# Nanobody substitutions against a Photobacterium YqcC-like protein

The surface covered by this nanobody, on a YqcC-like domain-containing protein from Photobacterium, combined a largely hydrophobic loop with helices bearing aromatic and charged side chains.

Target sequence: MDRARHCHQLLEKLATVLQENGYWETKSPSVEALSSSQPFAIDTLRCEQWLQWVFIPKLSHLIAMNMALPAAFEISPYVEEAMKEAKGLVAILAVTRELDQLFKSK

Starting nanobody: QVQLVESGGALVQPGGSLRLSCAASGFTSLLVFASWYRQAPGKEREWVAAINIYRGTTSYEDSVKGRFTISRDDARNTVYLQMNSLKPEDTAVYYCARFSLEGFLSDRYWGQGTQVTVSS

Computed backbone of the complex, before any changes:
Amino acid sequence: MDRARHCHQLLEKLATVLQENGYWETKSPSVEALSSSQPFAIDTLRCEQWLQWVFIPKLSHLIAMNMALPAAFEISPYVEEAMKEAKGLVAILAVTRELDQLFKSK
Amino acid sequence: QVQLVESGGALVQPGGSLRLSCAASGFTSLLVFASWYRQAPGKEREWVAAINIYRGTTSYEDSVKGRFTISRDDARNTVYLQMNSLKPEDTAVYYCARFSLEGFLSDRYWGQGTQVTVSS
Repeated sequence: MDRARHCHQLLEKLATVLQENGYWETKSPSVEALSSSQPFAIDTLRCEQWLQWVFIPKLSHLIAMNMALPAAFEISPYVEEAMKEAKGLVAILAVTRELDQLFKSK
Repeated sequence: QVQLVESGGALVQPGGSLRLSCAASGFTSLLVFASWYRQAPGKEREWVAAINIYRGTTSYEDSVKGRFTISRDDARNTVYLQMNSLKPEDTAVYYCARFSLEGFLSDRYWGQGTQVTVSS
């Protein structure tokens, strides 16, 4: 399976898991919050907000425009720490670990 | 060299209070979370409390809620655990952990531990 198509499928699965666990918001964070210069927008967004409003849209846009995907990333360690004790963490991590594996550095 | 140094562990009577400290030094990466863990004799190390350094949000394990408070001093790069209404079951070695980010790469660091003993 081509990496872009597999990534797209995983992003859809991640959005579904966030929705099923009650994290999917209907109102966007402010432009200032979305424009954070910190990794994961750690200063302005909760982890689930970063996934919904930054991570998923950015990768989806790259796929839709047939643009280069990141060479590598790893997000699950941050997700696990940021959402410790959160409902649905196990289900969310299952998807983000597949994403990490798909973008594993060589 | 990176270091996490816990201090403040002591012997206290039930109902007493202690404040643990964890000073971080030598880090060049972004420290974003701080946590306290504890390990009682013969048991697995268990999570106690955490703080997001940037957002200030805190979380606690159920058995310590209302009794323990995690806080920070950004100027000293130090995290605290205020422990009130201490019980014998709180007896453990307490470990500080810090979560660091370097871009989207992460790592976790542990201190050496400080002993807390609650007994009459």

All structures and binding effects were computed rather than measured, and the predictions may be mistaken. Each trial was compared with its parent, the best design up to that point. Numbering is sequential along each chain and follows no antibody scheme.

## Trial 1: L101I

L101I in CDR3 ranked worse and was dropped. The leucine had rested against target P39 and F40, whereas the variant could not be placed reliably. Branching nearer the backbone may have suited that loop poorly.

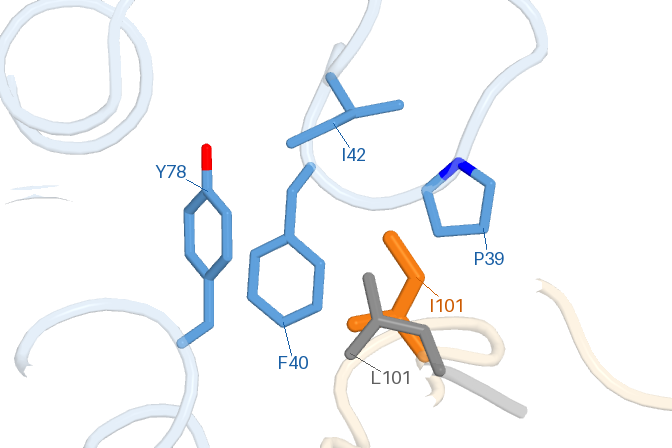
L101I beside target P39, F40, I42 and Y78, with the old side chain gray, the new one orange and target residues blue. These views use one predicted model apiece and draw its polar contacts as dashes; only those that persist from model to model count as bonds in the text.

## Trial 2: Y54D and L101R

Together, Y54D and L101R were predicted to weaken binding, so the parent stayed. Y54 in CDR2 had lain against target Q38, I42 and D43. The new pose was uncertain, but an aspartate near target D43 or a charge against target P39 and F40 could each have been unfavorable.

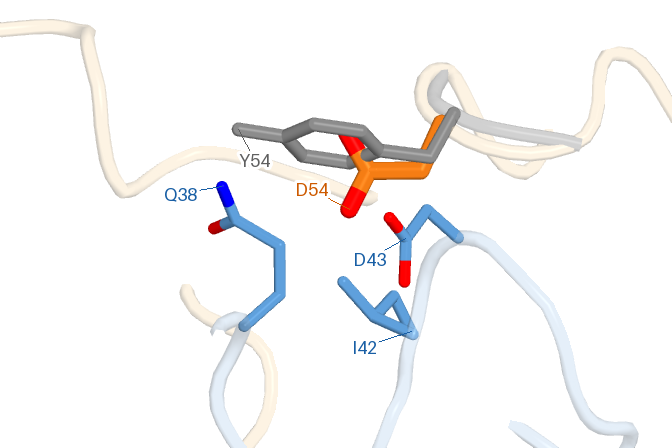
Y54D, overlaid on the parent's pose, near target Q38, I42 and D43.

## Trial 3: F33Y and S106Y

Predicted affinity fell with F33Y and S106Y, and neither was kept. F33 in CDR1 had contacted target I42, Y78, E81 and A82, while S106 in CDR3 had grazed target P77. With no dependable pose, the contacts could not explain the loss.

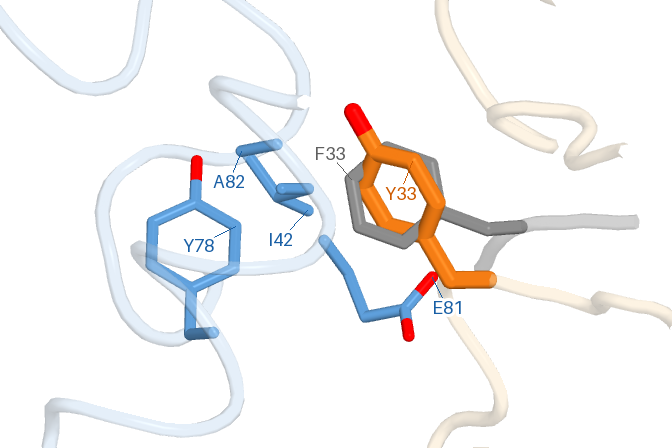
F33Y among target I42, Y78, E81 and A82.

## Trial 4: Y54N

Y54N ranked better and became the parent. The asparagine gave up the tyrosine's packing against target D43, stayed against I42 and hydrogen-bonded to Q38. A compact, neutral amide probably suited this partly polar stretch of loop better than a ring.

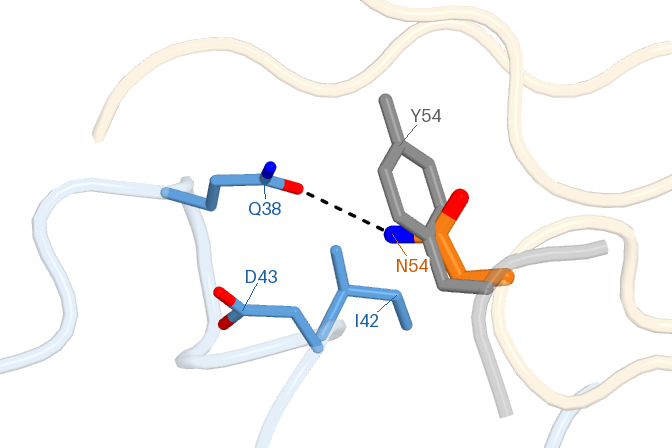
Y54N next to target Q38, I42 and D43.

## Trial 5: F99I and L105I

The CDR3 substitutions F99I and L105I were predicted to strengthen binding greatly, and both were carried forward. Their partners were unchanged: target P77 and E81 for residue 99, and target F73 for residue 105. The isoleucines may have fitted more snugly, but the contacts neither explained the gain nor showed which one mattered.

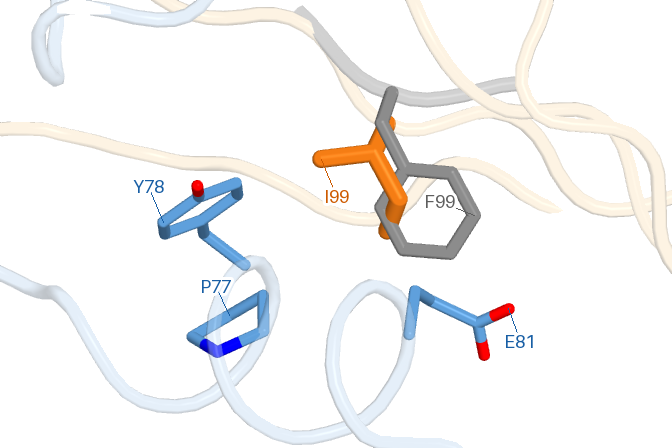
F99I with target P77, Y78 and E81.

## Trial 6: F104W

Predicted affinity rose with F104W in CDR3, which was kept. The phenylalanine had sat against target W50, K58, P70 and F73. Tryptophan lost P70 but added target F55 and L59, preserving the main-chain hydrogen bond to target E74. The larger ring apparently filled this hydrophobic pocket more completely.

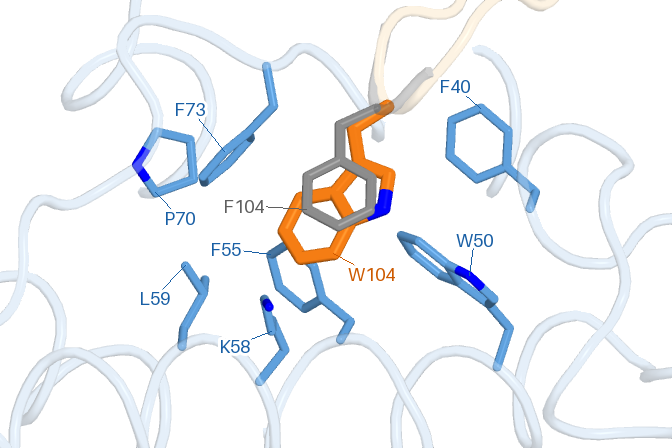
F104W among target W50, F55, K58, L59, P70 and F73.

## Trial 7: G103L and R108N

Combining G103L and R108N in CDR3 ranked far worse, and the pair was discarded. R108 had formed salt bridges with target E80 and E81, whereas asparagine merely brushed P77. Residue 103 made little contact either way, and the nanobody shifted on the target. Lost charge pairing was a likely cause, although replacing a flexible glycine could also have strained CDR3.

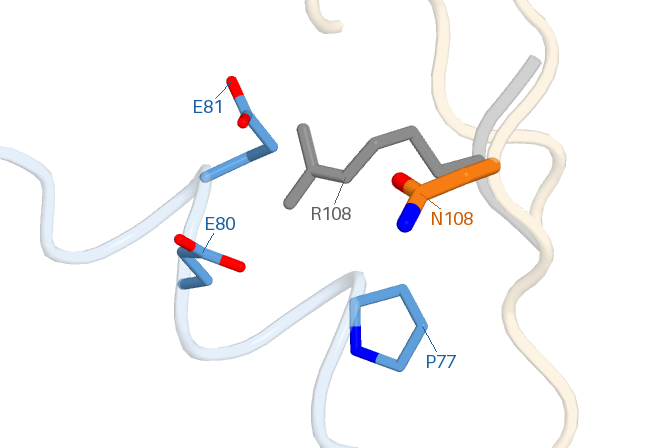
R108N near target P77, E80 and E81.

## Trial 8: S106G

S106G left predicted affinity essentially unchanged and was not adopted. Glycine kept the main-chain hydrogen bond with target E74, but lost the serine's packing against target F40 and Y78 and its bonds to the backbone of E74 and Y78. Those side-chain contacts seemed to add little overall.

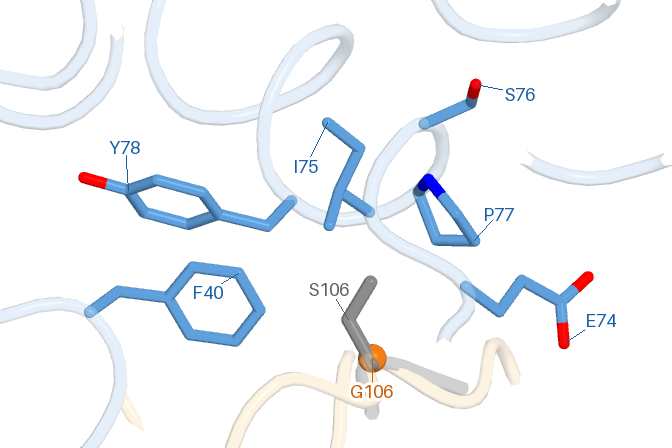
S106G beside target F40, E74 and Y78.

## Trial 9: D107W

D107W in CDR3 ranked level with the parent, which was retained. It removed a negative charge near target E74, but the tryptophan only skimmed target P77. Any repulsion was perhaps mild, and the ring found little to cover.

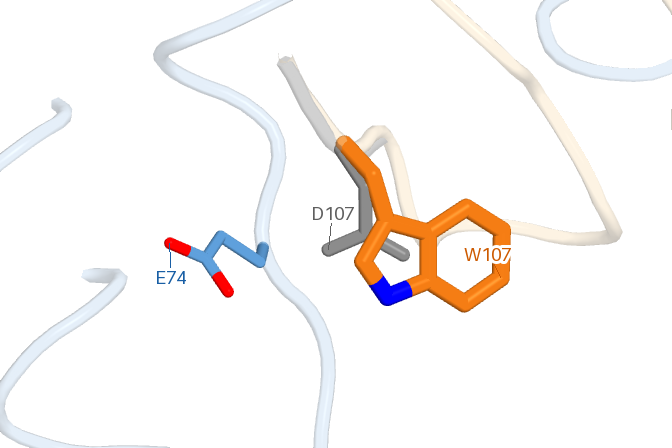
D107W and target E74.

## Trial 10: N52R and L101A

With N52R and L101A the nanobody was more likely to bind, by the model, and both were kept. N52 in CDR2 had lacked a stable partner, while arginine lay against target I42 and hydrogen-bonded to its backbone. Alanine retained the leucine's contacts with target P39 and F40 but lost I42 and Y78. The gain could have come from the new bond, reduced crowding or both.

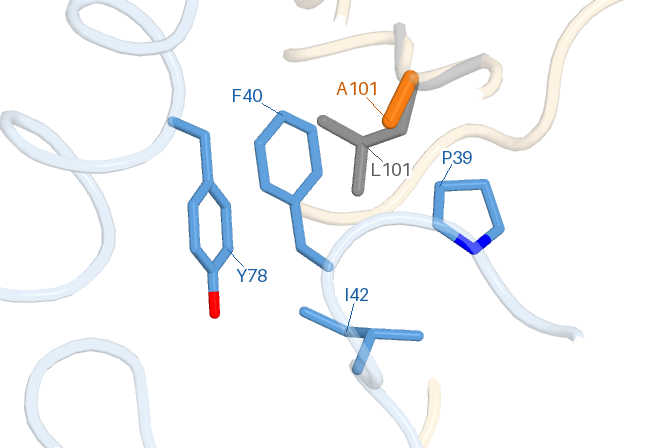
L101A with target P39, F40, I42 and Y78.

## Trial 11: S35Y

The predicted effect of S35Y in CDR1 was strongly negative, and serine stayed. Its hydrogen bond to target E81 gave way to simple packing. The bulky ring probably crowded the carboxylate while depriving it of a polar partner.

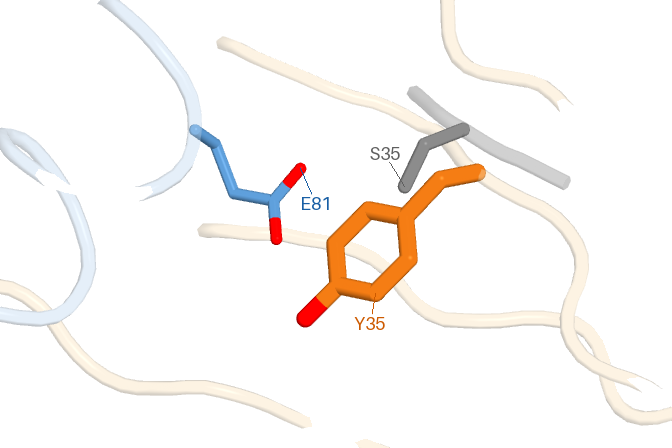
S35Y beside target E81.

## Trial 12: R55N and A101F

Predicted affinity fell sharply with R55N and A101F, so the parent stood. R55 in CDR2 had only grazed target I42, D43 and T44, and asparagine made no lasting contact. Phenylalanine reached beyond target P39 and F40 to I42 and Y78, much as leucine had. Bulk there may have been costly despite the added contacts, though R55N could have contributed.

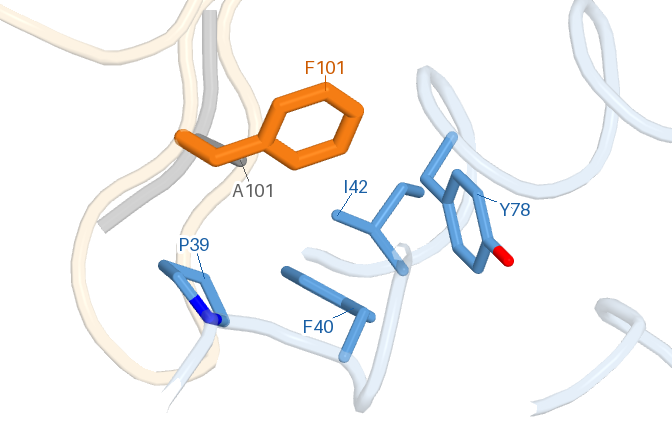
A101F among target P39, F40, I42 and Y78.

## Trial 13: F33Y and A50K

F33Y paired with A50K ranked better, giving a new parent. Tyrosine kept the phenylalanine's contacts with target Y78, E81 and A82. In CDR2, A50 had scarcely reached target E81, whereas lysine hydrogen-bonded to the backbone of E81 and A82. Binder I99 also gained contact with target Y78. Lysine plausibly suited the exposed carbonyls at this helix end, but neither substitution was tested alone.

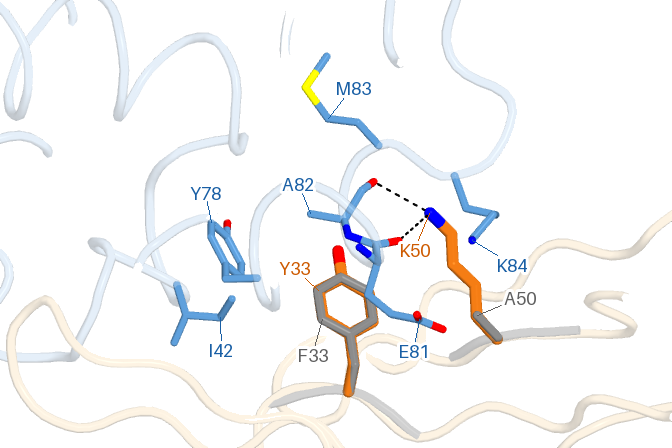
F33Y and A50K near target Y78, E81, A82 and K84.

## Trial 14: L30E and R108K

L30E with R108K had a neutral predicted effect, and neither was carried forward. Residue 30 in CDR1 stayed against target P39. Lysine kept the salt bridge to target E81, lost that to E80 and approached the like-charged K84. Retaining a positive charge may have been enough.

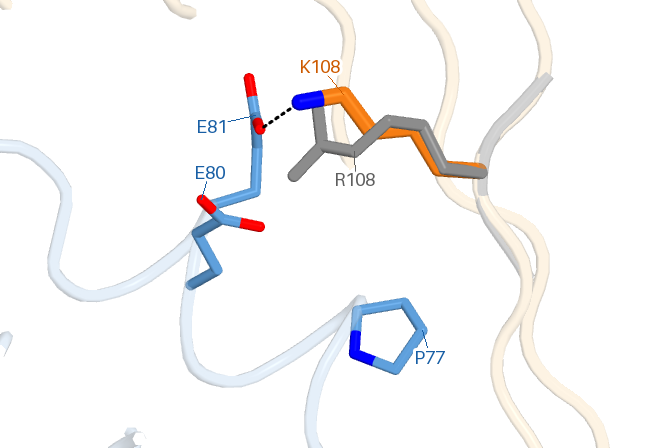
R108K with target P77, E80 and E81.

## Trial 15: R52V and S106V

R52V and S106V together were predicted to weaken binding greatly and were dropped. Both valines packed against the target, but residue 52 lost its hydrogen bonds to the backbone of target I42 and L45, and residue 106 lost the serine's hydroxyl bonds. Contacts also rearranged elsewhere, with binder I99 leaving target Y78 and binder I105 leaving target F73. Since glycine had been tolerated at 106, the missing arginine or valine's branching seemed likelier causes than the missing hydroxyl.

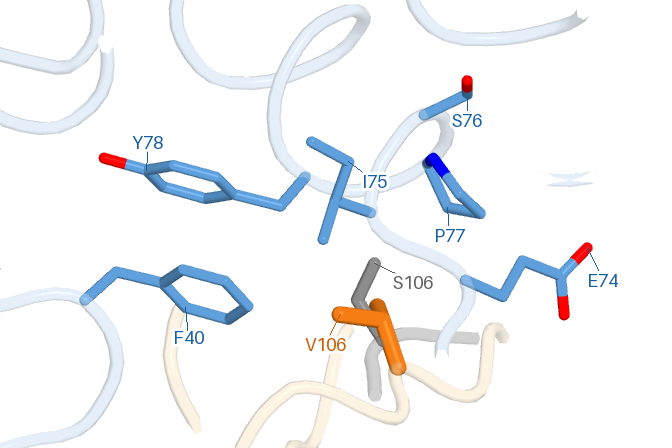
S106V beside target F40, E74, P77 and Y78.

## Trial 16: K50Y and N54S

The variant with K50Y and N54S ranked about the same, leaving the parent in place. Tyrosine traded the lysine's backbone bonds for packing against target K84. Serine, like the parent's asparagine, touched target I42 and bonded to its backbone, and it also met D43. Both changes may have been tolerated, or their effects may have cancelled.

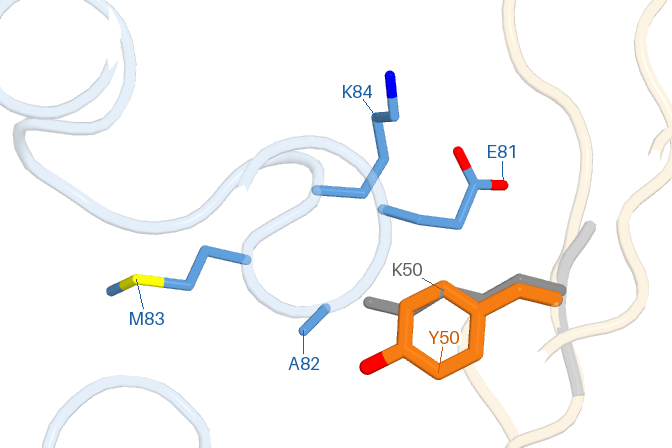
K50Y next to target E81, A82, M83 and K84.

## The final design

The best design came from trial 13 and ranked far better than the start, with a confidently predicted interface. It carried F33Y, A50K, N52R, Y54N, F99I, L101A, F104W and L105I.

Final sequence: QVQLVESGGALVQPGGSLRLSCAASGFTSLLVYASWYRQAPGKEREWVAKIRINRGTTSYEDSVKGRFTISRDDARNTVYLQMNSLKPEDTAVYYCARISAEGWISDRYWGQGTQVTVSS

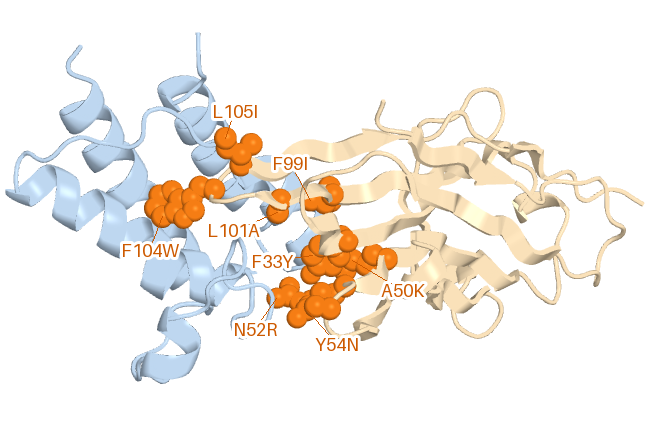
The whole final complex, with the target pale blue, the binder pale orange and side chains that differ from the start as orange spheres.

## What this target wants from a binder

The predictions favored a hydrophobic CDR3, with tryptophan at 104 in the pocket around target W50 and F73, and isoleucines at 99 and 105, assessed only as a pair. Around target E81 they favored a small hydrogen-bonding residue at binder position 35 and, apparently, a positive charge at 108. Binder Y33 and K50 met the same helix, while framework Y37 and W47 covered target K84.

Along the target loop from Q38 to L45, the preferred combination was arginine at binder position 52, a small neutral polar residue at 54 and alanine at 101. The model disfavored tyrosine at 35 and isoleucine at 101. Paired substitutions also argued, less certainly, against bulk at 101, 103 or 106, an acid at 54, and neutral replacements for the arginines at 52, 55 and 108.